An exposed helical surface is chemically demanding to bind when its residues are as mixed as these. On the DUF1993 domain-containing protein from Cellvibrionaceae, the site combines acidic side chains and glutamines, which are comfortable in water, with aromatic and aliphatic ones. A binder has to cover nonpolar surface while replacing the hydrogen bonds of the water it displaces. A structure prediction model produced all the structures and binding outcomes described here, and none has been measured.

Target sequence: MLASAPNIFIYYLDRLAFILQKIDVMAGDETLQARLTDDMLPLINHVRACANFSLRGCCPLIGQPAVSFENEINSFDGLQQQIEQTIAYLNSLVITEANLPKSVQDKAGFATVTLGPYEYLFQYIFPNFYFHLNMVYAIARQQGVPLSKQDYDAYHKYPTGFSFER

Starting nanobody sequence: EVQLVESGGGLVQPGGSLRLSCAASGFTFRKYYMSWVRQAPGKGLEWVSYISRFGDITNYADSVKGRFTISRDNSKNTLYLQMNSLRAEDTASYYCARAPTLFAPLDVWGQGTLVTVSS

The predicted pose of the binder on its target:
Amino acid sequence: MLASAPNIFIYYLDRLAFILQKIDVMAGDETLQARLTDDMLPLINHVRACANFSLRGCCPLIGQPAVSFENEINSFDGLQQQIEQTIAYLNSLVITEANLPKSVQDKAGFATVTLGPYEYLFQYIFPNFYFHLNMVYAIARQQGVPLSKQDYDAYHKYPTGFSFER
Amino acid sequence: EVQLVESGGGLVQPGGSLRLSCAASGFTFRKYYMSWVRQAPGKGLEWVSYISRFGDITNYADSVKGRFTISRDNSKNTLYLQMNSLRAEDTASYYCARAPTLFAPLDVWGQGTLVTVSS
């Protein structure tokens, strides 16, 4: 149900905030500028994009332009503030199936997409939200932060010190 | 050593007010969500309120909305709970607790301060 979308975004934005706390404690500010490869965005931009995609997904479904809580504080504190404000805003939204727009338009890079609300959310928005979340995870792992799927989704459980390496 | 120490509890008449404080030490206070949780005599734990790292997002249990105000002073490493229009059902031990995020488990708790609301 599309009505559940804000809660799904809130859940994983909270996981993003949890992951960022671990990165902050264990690796520090330099990781914010780390990239998976030289031609991809740094970690800080993936965090901001992840938060922004949640709002780009939900706001048009209630007939409003997307808002953003992106700020100029380019630090872990600034990222946490953006995430907190995004979560609070999403928590205030009520999406009703009866009031969904027939279509939603968005810019995907240089393309303009026009999609029905189900395709917009499930085939376009959620994959991009998770793409950026996964990039934060992957970059942090590459930088040596000992994250696991337990940190990512809180459904997986692993004993302390577990490794797949053999 | 990570510590949370509550103070300001006591005996108060119905309709009265109290202000609880929670002093934090041993960690970077501004990087944590903070909560108040209470336990009435013989009852389970009841979440009361939370406040975000920078204090700009707050939330309350329905039972206390409009009567209680959570706040924090990150320069003093202190969490507060202003309790107004107190009722007998507010009688409880009040605990402060921290979490790294909104939904993460509360990982450090204070010892609690007793609030008794009685005629």

Numbering runs sequentially along each chain and follows no antibody scheme. At the outset, the nanobody's CDR1 pairs with target Asp24 and Asp77, CDR2 lies along the helix bearing target Glu84, and CDR3 covers the stretch from target Ile10 to Phe18. Every mutation is in the nanobody, and each mutant is compared with the parent sequence, meaning the best design so far.

S52W replaces a small CDR2 serine that rests against target Glu84. The mutant ranks worse, and the model cannot place it on the target with confidence. An indole ring probably needs more room than there is between the loop and the helix.

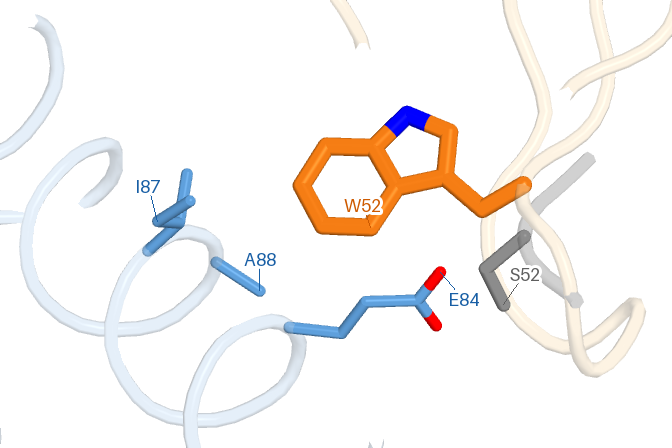
S52W near target Glu84, Ile87 and Ala88, with the old side chain in gray, the new one in orange and target residues in blue. Dashes in these pictures mark polar contacts in a single prediction; only those that persist from model to model count as bonds in the text.

L102H changes a CDR3 leucine whose backbone hydrogen-bonds to target Asp14. The calculation disfavors it and gives no reliable binding geometry. Histidine could make the same backbone bond, so the contacts do not explain the loss.

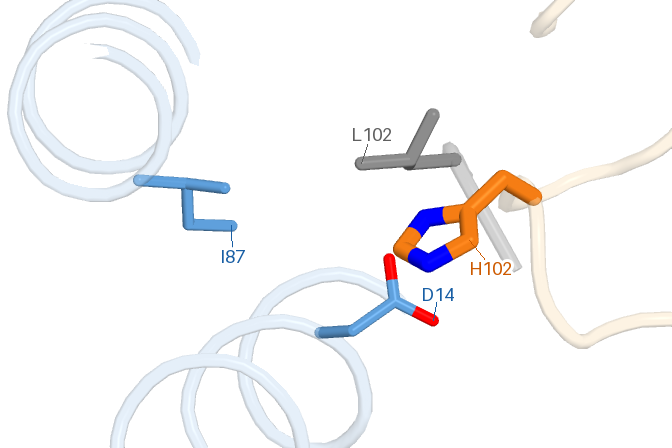
L102H with target Asp14 and Ile87.

In CDR2, Phe54 lies against target Asp77 and Gln81, and F54H exchanges its ring for an imidazole. This mutant underperforms in silico, with an uncertain placement. The smaller, more polar ring may cover the helix less well, even though its neighbors there are polar.

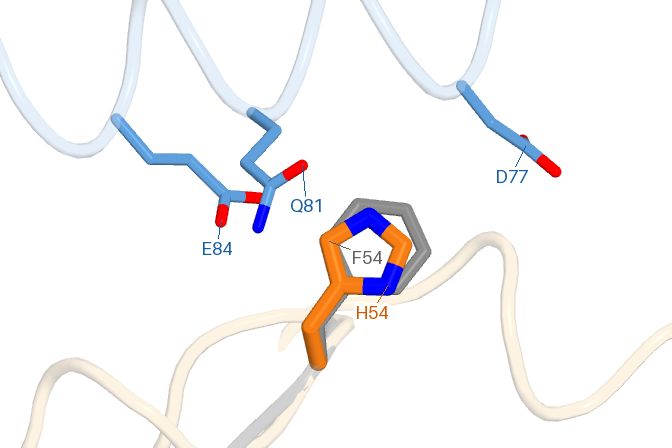
F54H laid onto the parent's pose, with target Asp77, Gln81 and Glu84.

T101R alters a CDR3 threonine that hydrogen-bonds to target Asp14 and touches Ala17 and Phe18. By the model, the mutant is less likely to bind, and no dependable pose emerges. Arginine complements an aspartate in charge, but it probably cannot reproduce threonine's short-range fit.

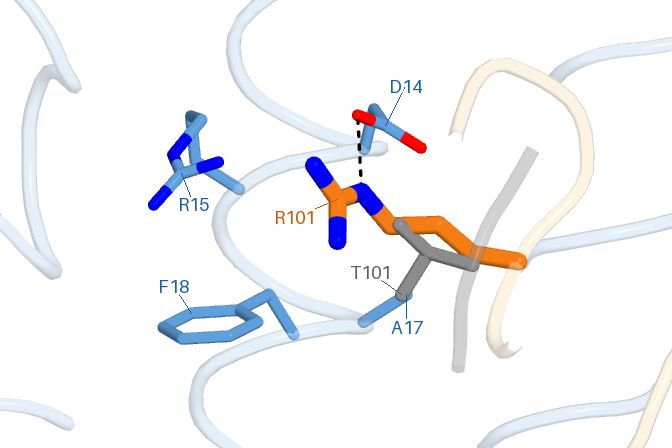
T101R among target Asp14, Arg15, Ala17 and Phe18.

L102F puts an aromatic ring on the CDR3 residue whose backbone binds target Asp14. It is predicted to destabilize the complex, and the pose is unresolved. With both a polar and a nonpolar ring ranking below leucine, shape may matter here, perhaps for the conformation of the loop.

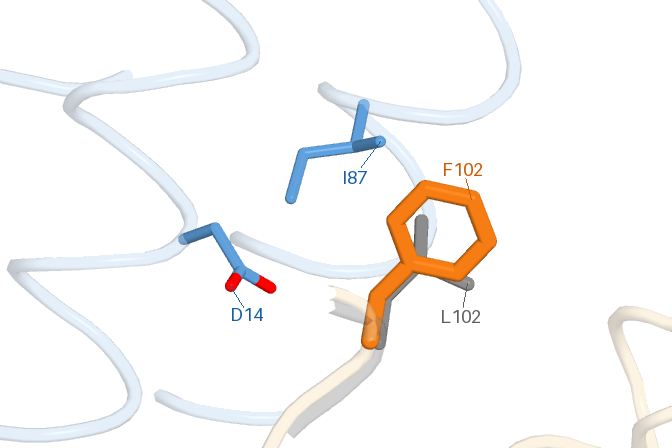
L102F beside target Asp14 and Ile87.

Phe103 of CDR3 contacts target Ile10 and Asp14, also reaching Asp14 through a backbone hydrogen bond. F103T shrinks it to threonine. The mutant ranks worse and has no trustworthy pose. A plausible cause is the loss of the broad nonpolar face that covers Ile10.

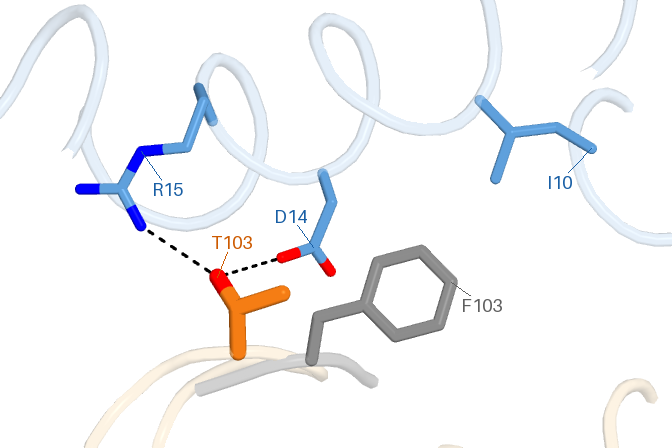
F103T with target Ile10, Asp14 and Arg15.

K31R keeps the positive charge of a CDR1 lysine that forms a salt bridge with target Asp24. The calculation disfavors the exchange and leaves the binding geometry in doubt. Charge alone seems insufficient, and the wide, flat guanidinium group may not fit where lysine's amine does.

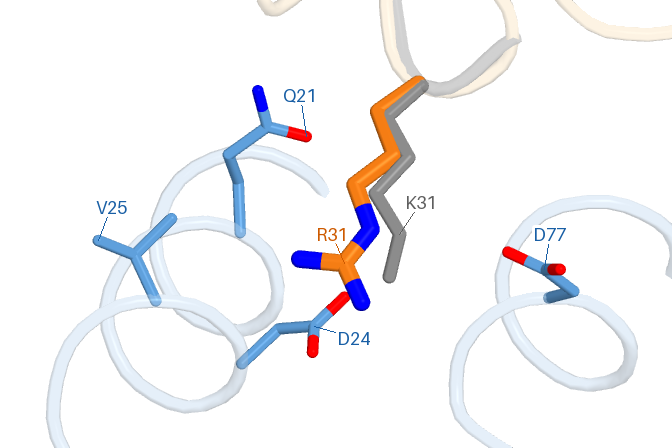
K31R superposed on the parent's pose, near target Gln21, Asp24, Val25 and Asp77.

T101G removes the CDR3 side chain that meets target Asp14, Ala17 and Phe18. The mutant underperforms in silico and is not docked convincingly. Glycine offers neither hydroxyl nor methyl, and it loosens the backbone. Taken with the arginine result, this suggests that the position needs a compact side chain with both polar and nonpolar parts.

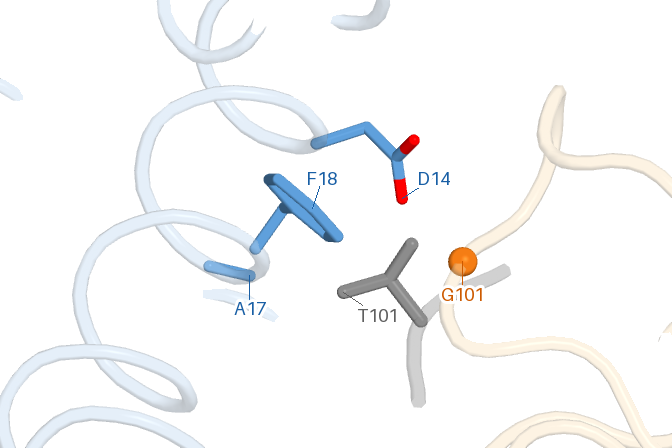
T101G facing target Asp14, Ala17 and Phe18.

P100V replaces a CDR3 proline that sits against target Phe18. This mutant ranks far better and becomes the parent sequence. Val100 keeps the contact with Phe18 and also reaches target Gln21, while nanobody Arg30 now lies closely against target Asp77. The branched side chain probably fills this patch more fully, and releasing proline's backbone constraint may help the nanobody settle. In the new parent, nanobody Ser52 hydrogen-bonds to target Glu84, and nanobody Arg53 no longer forms its original salt bridge with that residue.

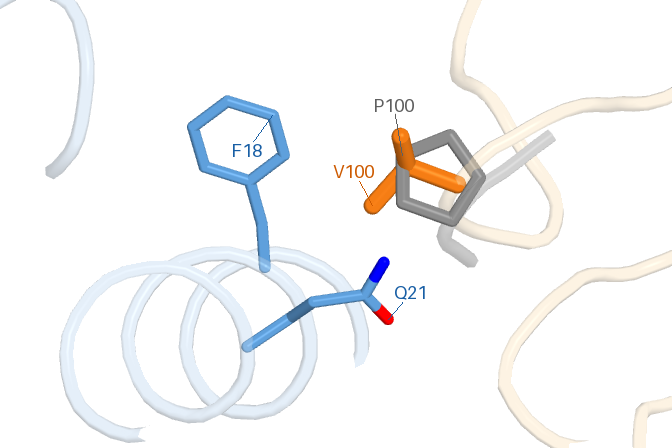
P100V against target Phe18 and Gln21.

R53S shortens a CDR2 arginine that lies along target Gln80, hydrogen-bonds to it, and binds target Glu84 through its backbone. The mutation is predicted to destabilize the complex. Ser53 retains only the backbone bond, and nanobody Lys31 loses its backbone hydrogen bond to target Gln21. Arginine's reach to Gln80 appears to help hold the neighboring loop in place as well.

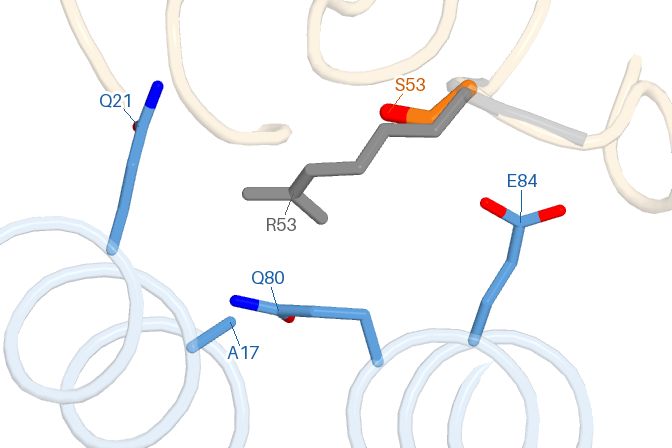
R53S with target Ala17, Gln21, Gln80 and Glu84.

Y33W enlarges a CDR1 tyrosine that only grazes target Glu84 in this parent. The mutant ranks about the same and is not carried forward. Trp33 makes no consistent contact with the target, although nanobody Thr101 gains close contact with target Asp14. The position seems too peripheral for a larger ring to matter.

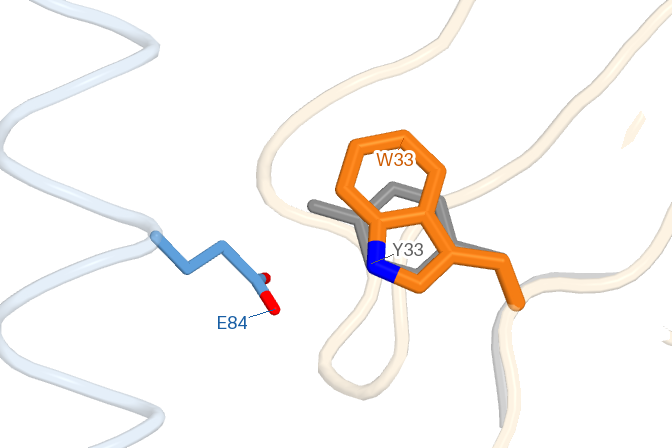
Y33W near target Glu84.

S52R places a positive charge where the CDR2 serine touches and hydrogen-bonds to target Glu84. The calculation strongly disfavors it. Arg52 still touches Glu84 but hydrogen-bonds to that residue's backbone. Nanobody Tyr33 and Arg53 close in on Glu84, and the Arg53 salt bridge returns. Meanwhile, the backbones of nanobody Arg53 and Phe54 lose their bonds to Glu84, and nanobody Arg30 loses its close fit against target Asp77. As with tryptophan, bulk probably disrupts the way the loop holds the carboxylate.

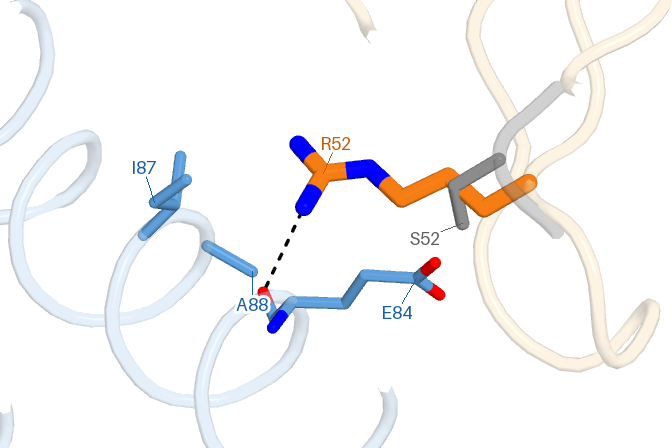
S52R beside target Glu84, Ile87 and Ala88.

K31R recurs on the Val100 parent, where the CDR1 lysine has both its salt bridge to target Asp24 and a backbone hydrogen bond to target Gln21. By the model, this mutant is far less likely to bind, and its pose is unreliable. The same result in both backgrounds supports a requirement for lysine's particular geometry.

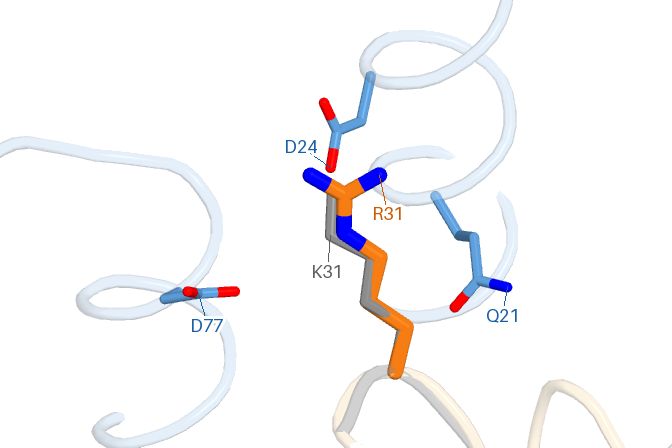
K31R overlaid on the Val100 parent's pose, with target Gln21, Asp24 and Asp77.

K31S trades that lysine, with its links to target Asp24 and Gln21, for a short neutral residue. It underperforms by a wide margin in silico, again without a settled pose. Serine cannot form the salt bridge, so the position appears to need both a positive charge and a slender side chain to deliver it.

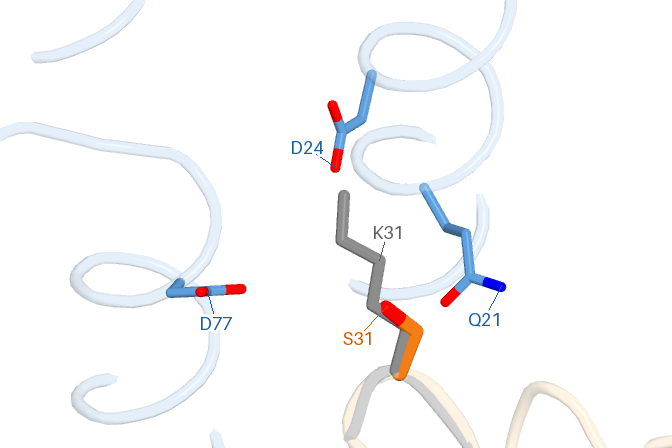
K31S set on the parent's pose, with target Gln21, Asp24 and Asp77.

V100S puts a hydroxyl where the CDR3 valine contacts target Phe18 and Gln21. The mutant ranks far worse. Ser100 scarcely reaches either residue. Nanobody Ser52 lets go of target Glu84, nanobody Tyr33 and Arg53 move against it, the latter with a salt bridge, and nanobody Arg30 fits less closely against target Asp77. Serine also lacks proline's backbone constraint, so valine's advantage probably depends on its nonpolar bulk, with effects felt across the interface.

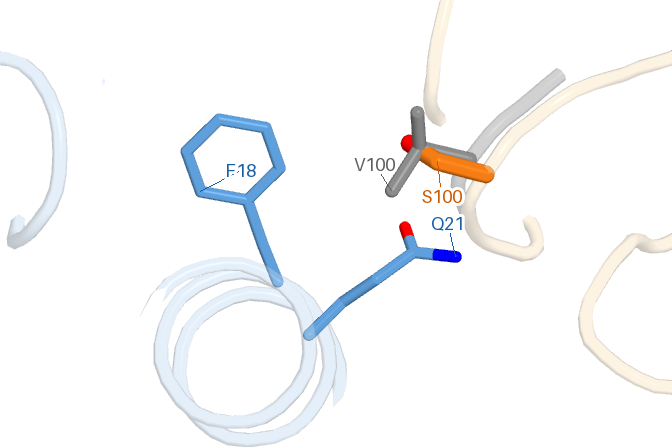
V100S opposite target Phe18 and Gln21.

D56L replaces a CDR2 aspartate that touches target Glu84, with their negative charges close together. The mutation is predicted to stabilize the complex, and it joins P100V in the parent sequence. Leu56 lies against target Glu84 and Gln85 and hydrogen-bonds to Glu84 through its backbone, while nanobody Thr101 gains close contact with target Asp14. Relief of charge repulsion is a likely reason. Leucine may also help by covering the methylene groups of the target side chains, and this mutant cannot separate the two effects.

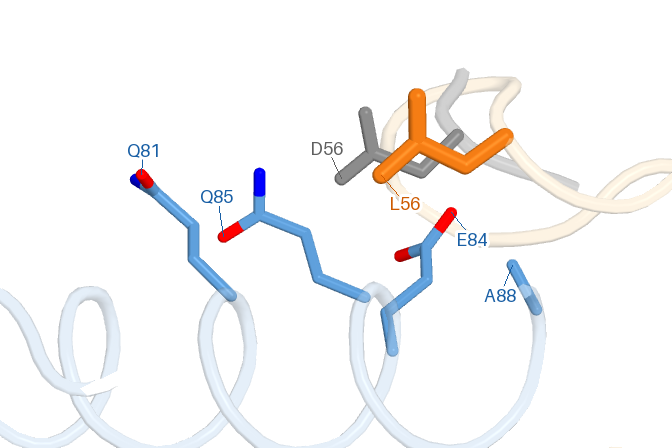
D56L with target Gln81, Glu84, Gln85 and Ala88.

Y32F removes the hydroxyl from a CDR1 tyrosine that just brushes target Gln21. The ranking is essentially unchanged, and the parent keeps tyrosine. Phe32 makes the same marginal contact, which suggests that the hydroxyl contributes little.

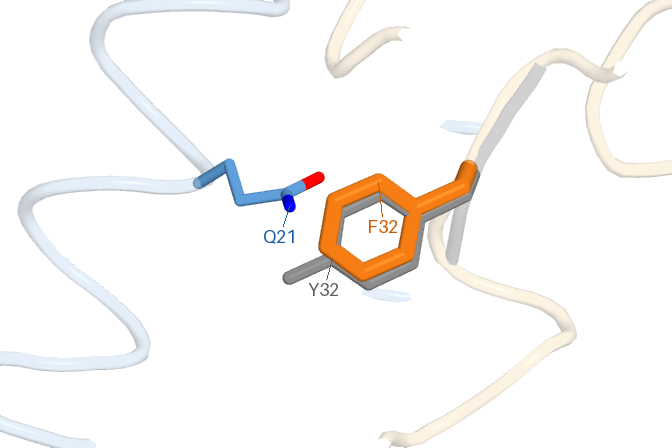
Y32F near target Gln21.

S52D introduces a carboxylate in place of the CDR2 serine that contacts and hydrogen-bonds to target Glu84. It is predicted to destabilize the complex severely. Asp52 remains against Glu84, bringing like charges together, and the backbones of nanobody Phe54, Gly55 and Leu56 all lose their hydrogen bonds to it. Nanobody Arg53 forms its salt bridge with Glu84 again, which evidently does not compensate. Repulsion probably drives the glutamate out of its seat in the loop. The tryptophan, arginine and aspartate results together point to a small, neutral hydrogen-bond donor at this position.

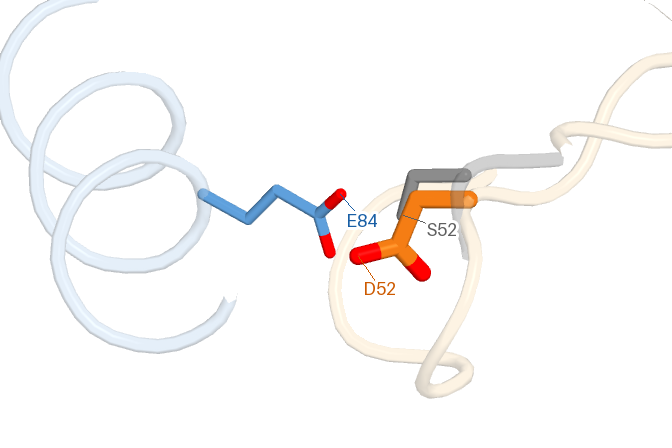
S52D next to target Glu84.

The best design overall carries P100V and D56L. It ranks far better than the starting nanobody, and its interface is predicted with confidence.

Final nanobody sequence: EVQLVESGGGLVQPGGSLRLSCAASGFTFRKYYMSWVRQAPGKGLEWVSYISRFGLITNYADSVKGRFTISRDNSKNTLYLQMNSLRAEDTASYYCARAVTLFAPLDVWGQGTLVTVSS

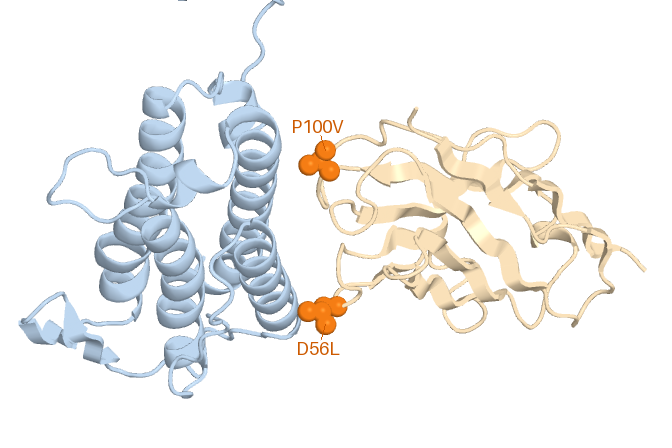
The whole final complex, with the target in pale blue, the nanobody in pale orange and side chains that differ from the start as orange spheres.

The predictions favor a binder that cradles target Glu84 with neutral hydrogen-bond donors. In CDR2, this means a small serine at 52 and the backbone of Phe54, Gly55 and Leu56, with an uncharged side chain at 56. Around that core, nanobody Phe54 covers target Gln80, Gln81 and Glu84, and the long side chain of nanobody Arg53 reaches target Gln21 and Gln80. Nanobody Ile57 contacts target Glu84, Ile87 and Ala88, although its importance is untested.

In CDR3, the calculation prefers a branched nonpolar residue at 100 against target Phe18 and Gln21, threonine at 101, leucine over a ring at 102, and a large aromatic residue at 103, which ends up beside target Tyr11. Target Asp14 is held by the Thr101 side chain and the backbone of residues 102 and 103. In CDR1, lysine is the favored partner at 31 for target Asp24, and the untested Arg30 pairs with target Asp77. Positions 32 and 33 tolerate the aromatic exchanges tried, without gain.

The predictions argue against acidic residues beside target Glu84, bulk at nanobody position 52, and trimming the side chains at 31, 53, 100, 101 or 103. They also discourage adding arginine simply because the surface is acidic. It is disfavored at 31, 52 and 101, and the salt bridge from nanobody Arg53 to target Glu84 recurs in mutants that rank far below their parents.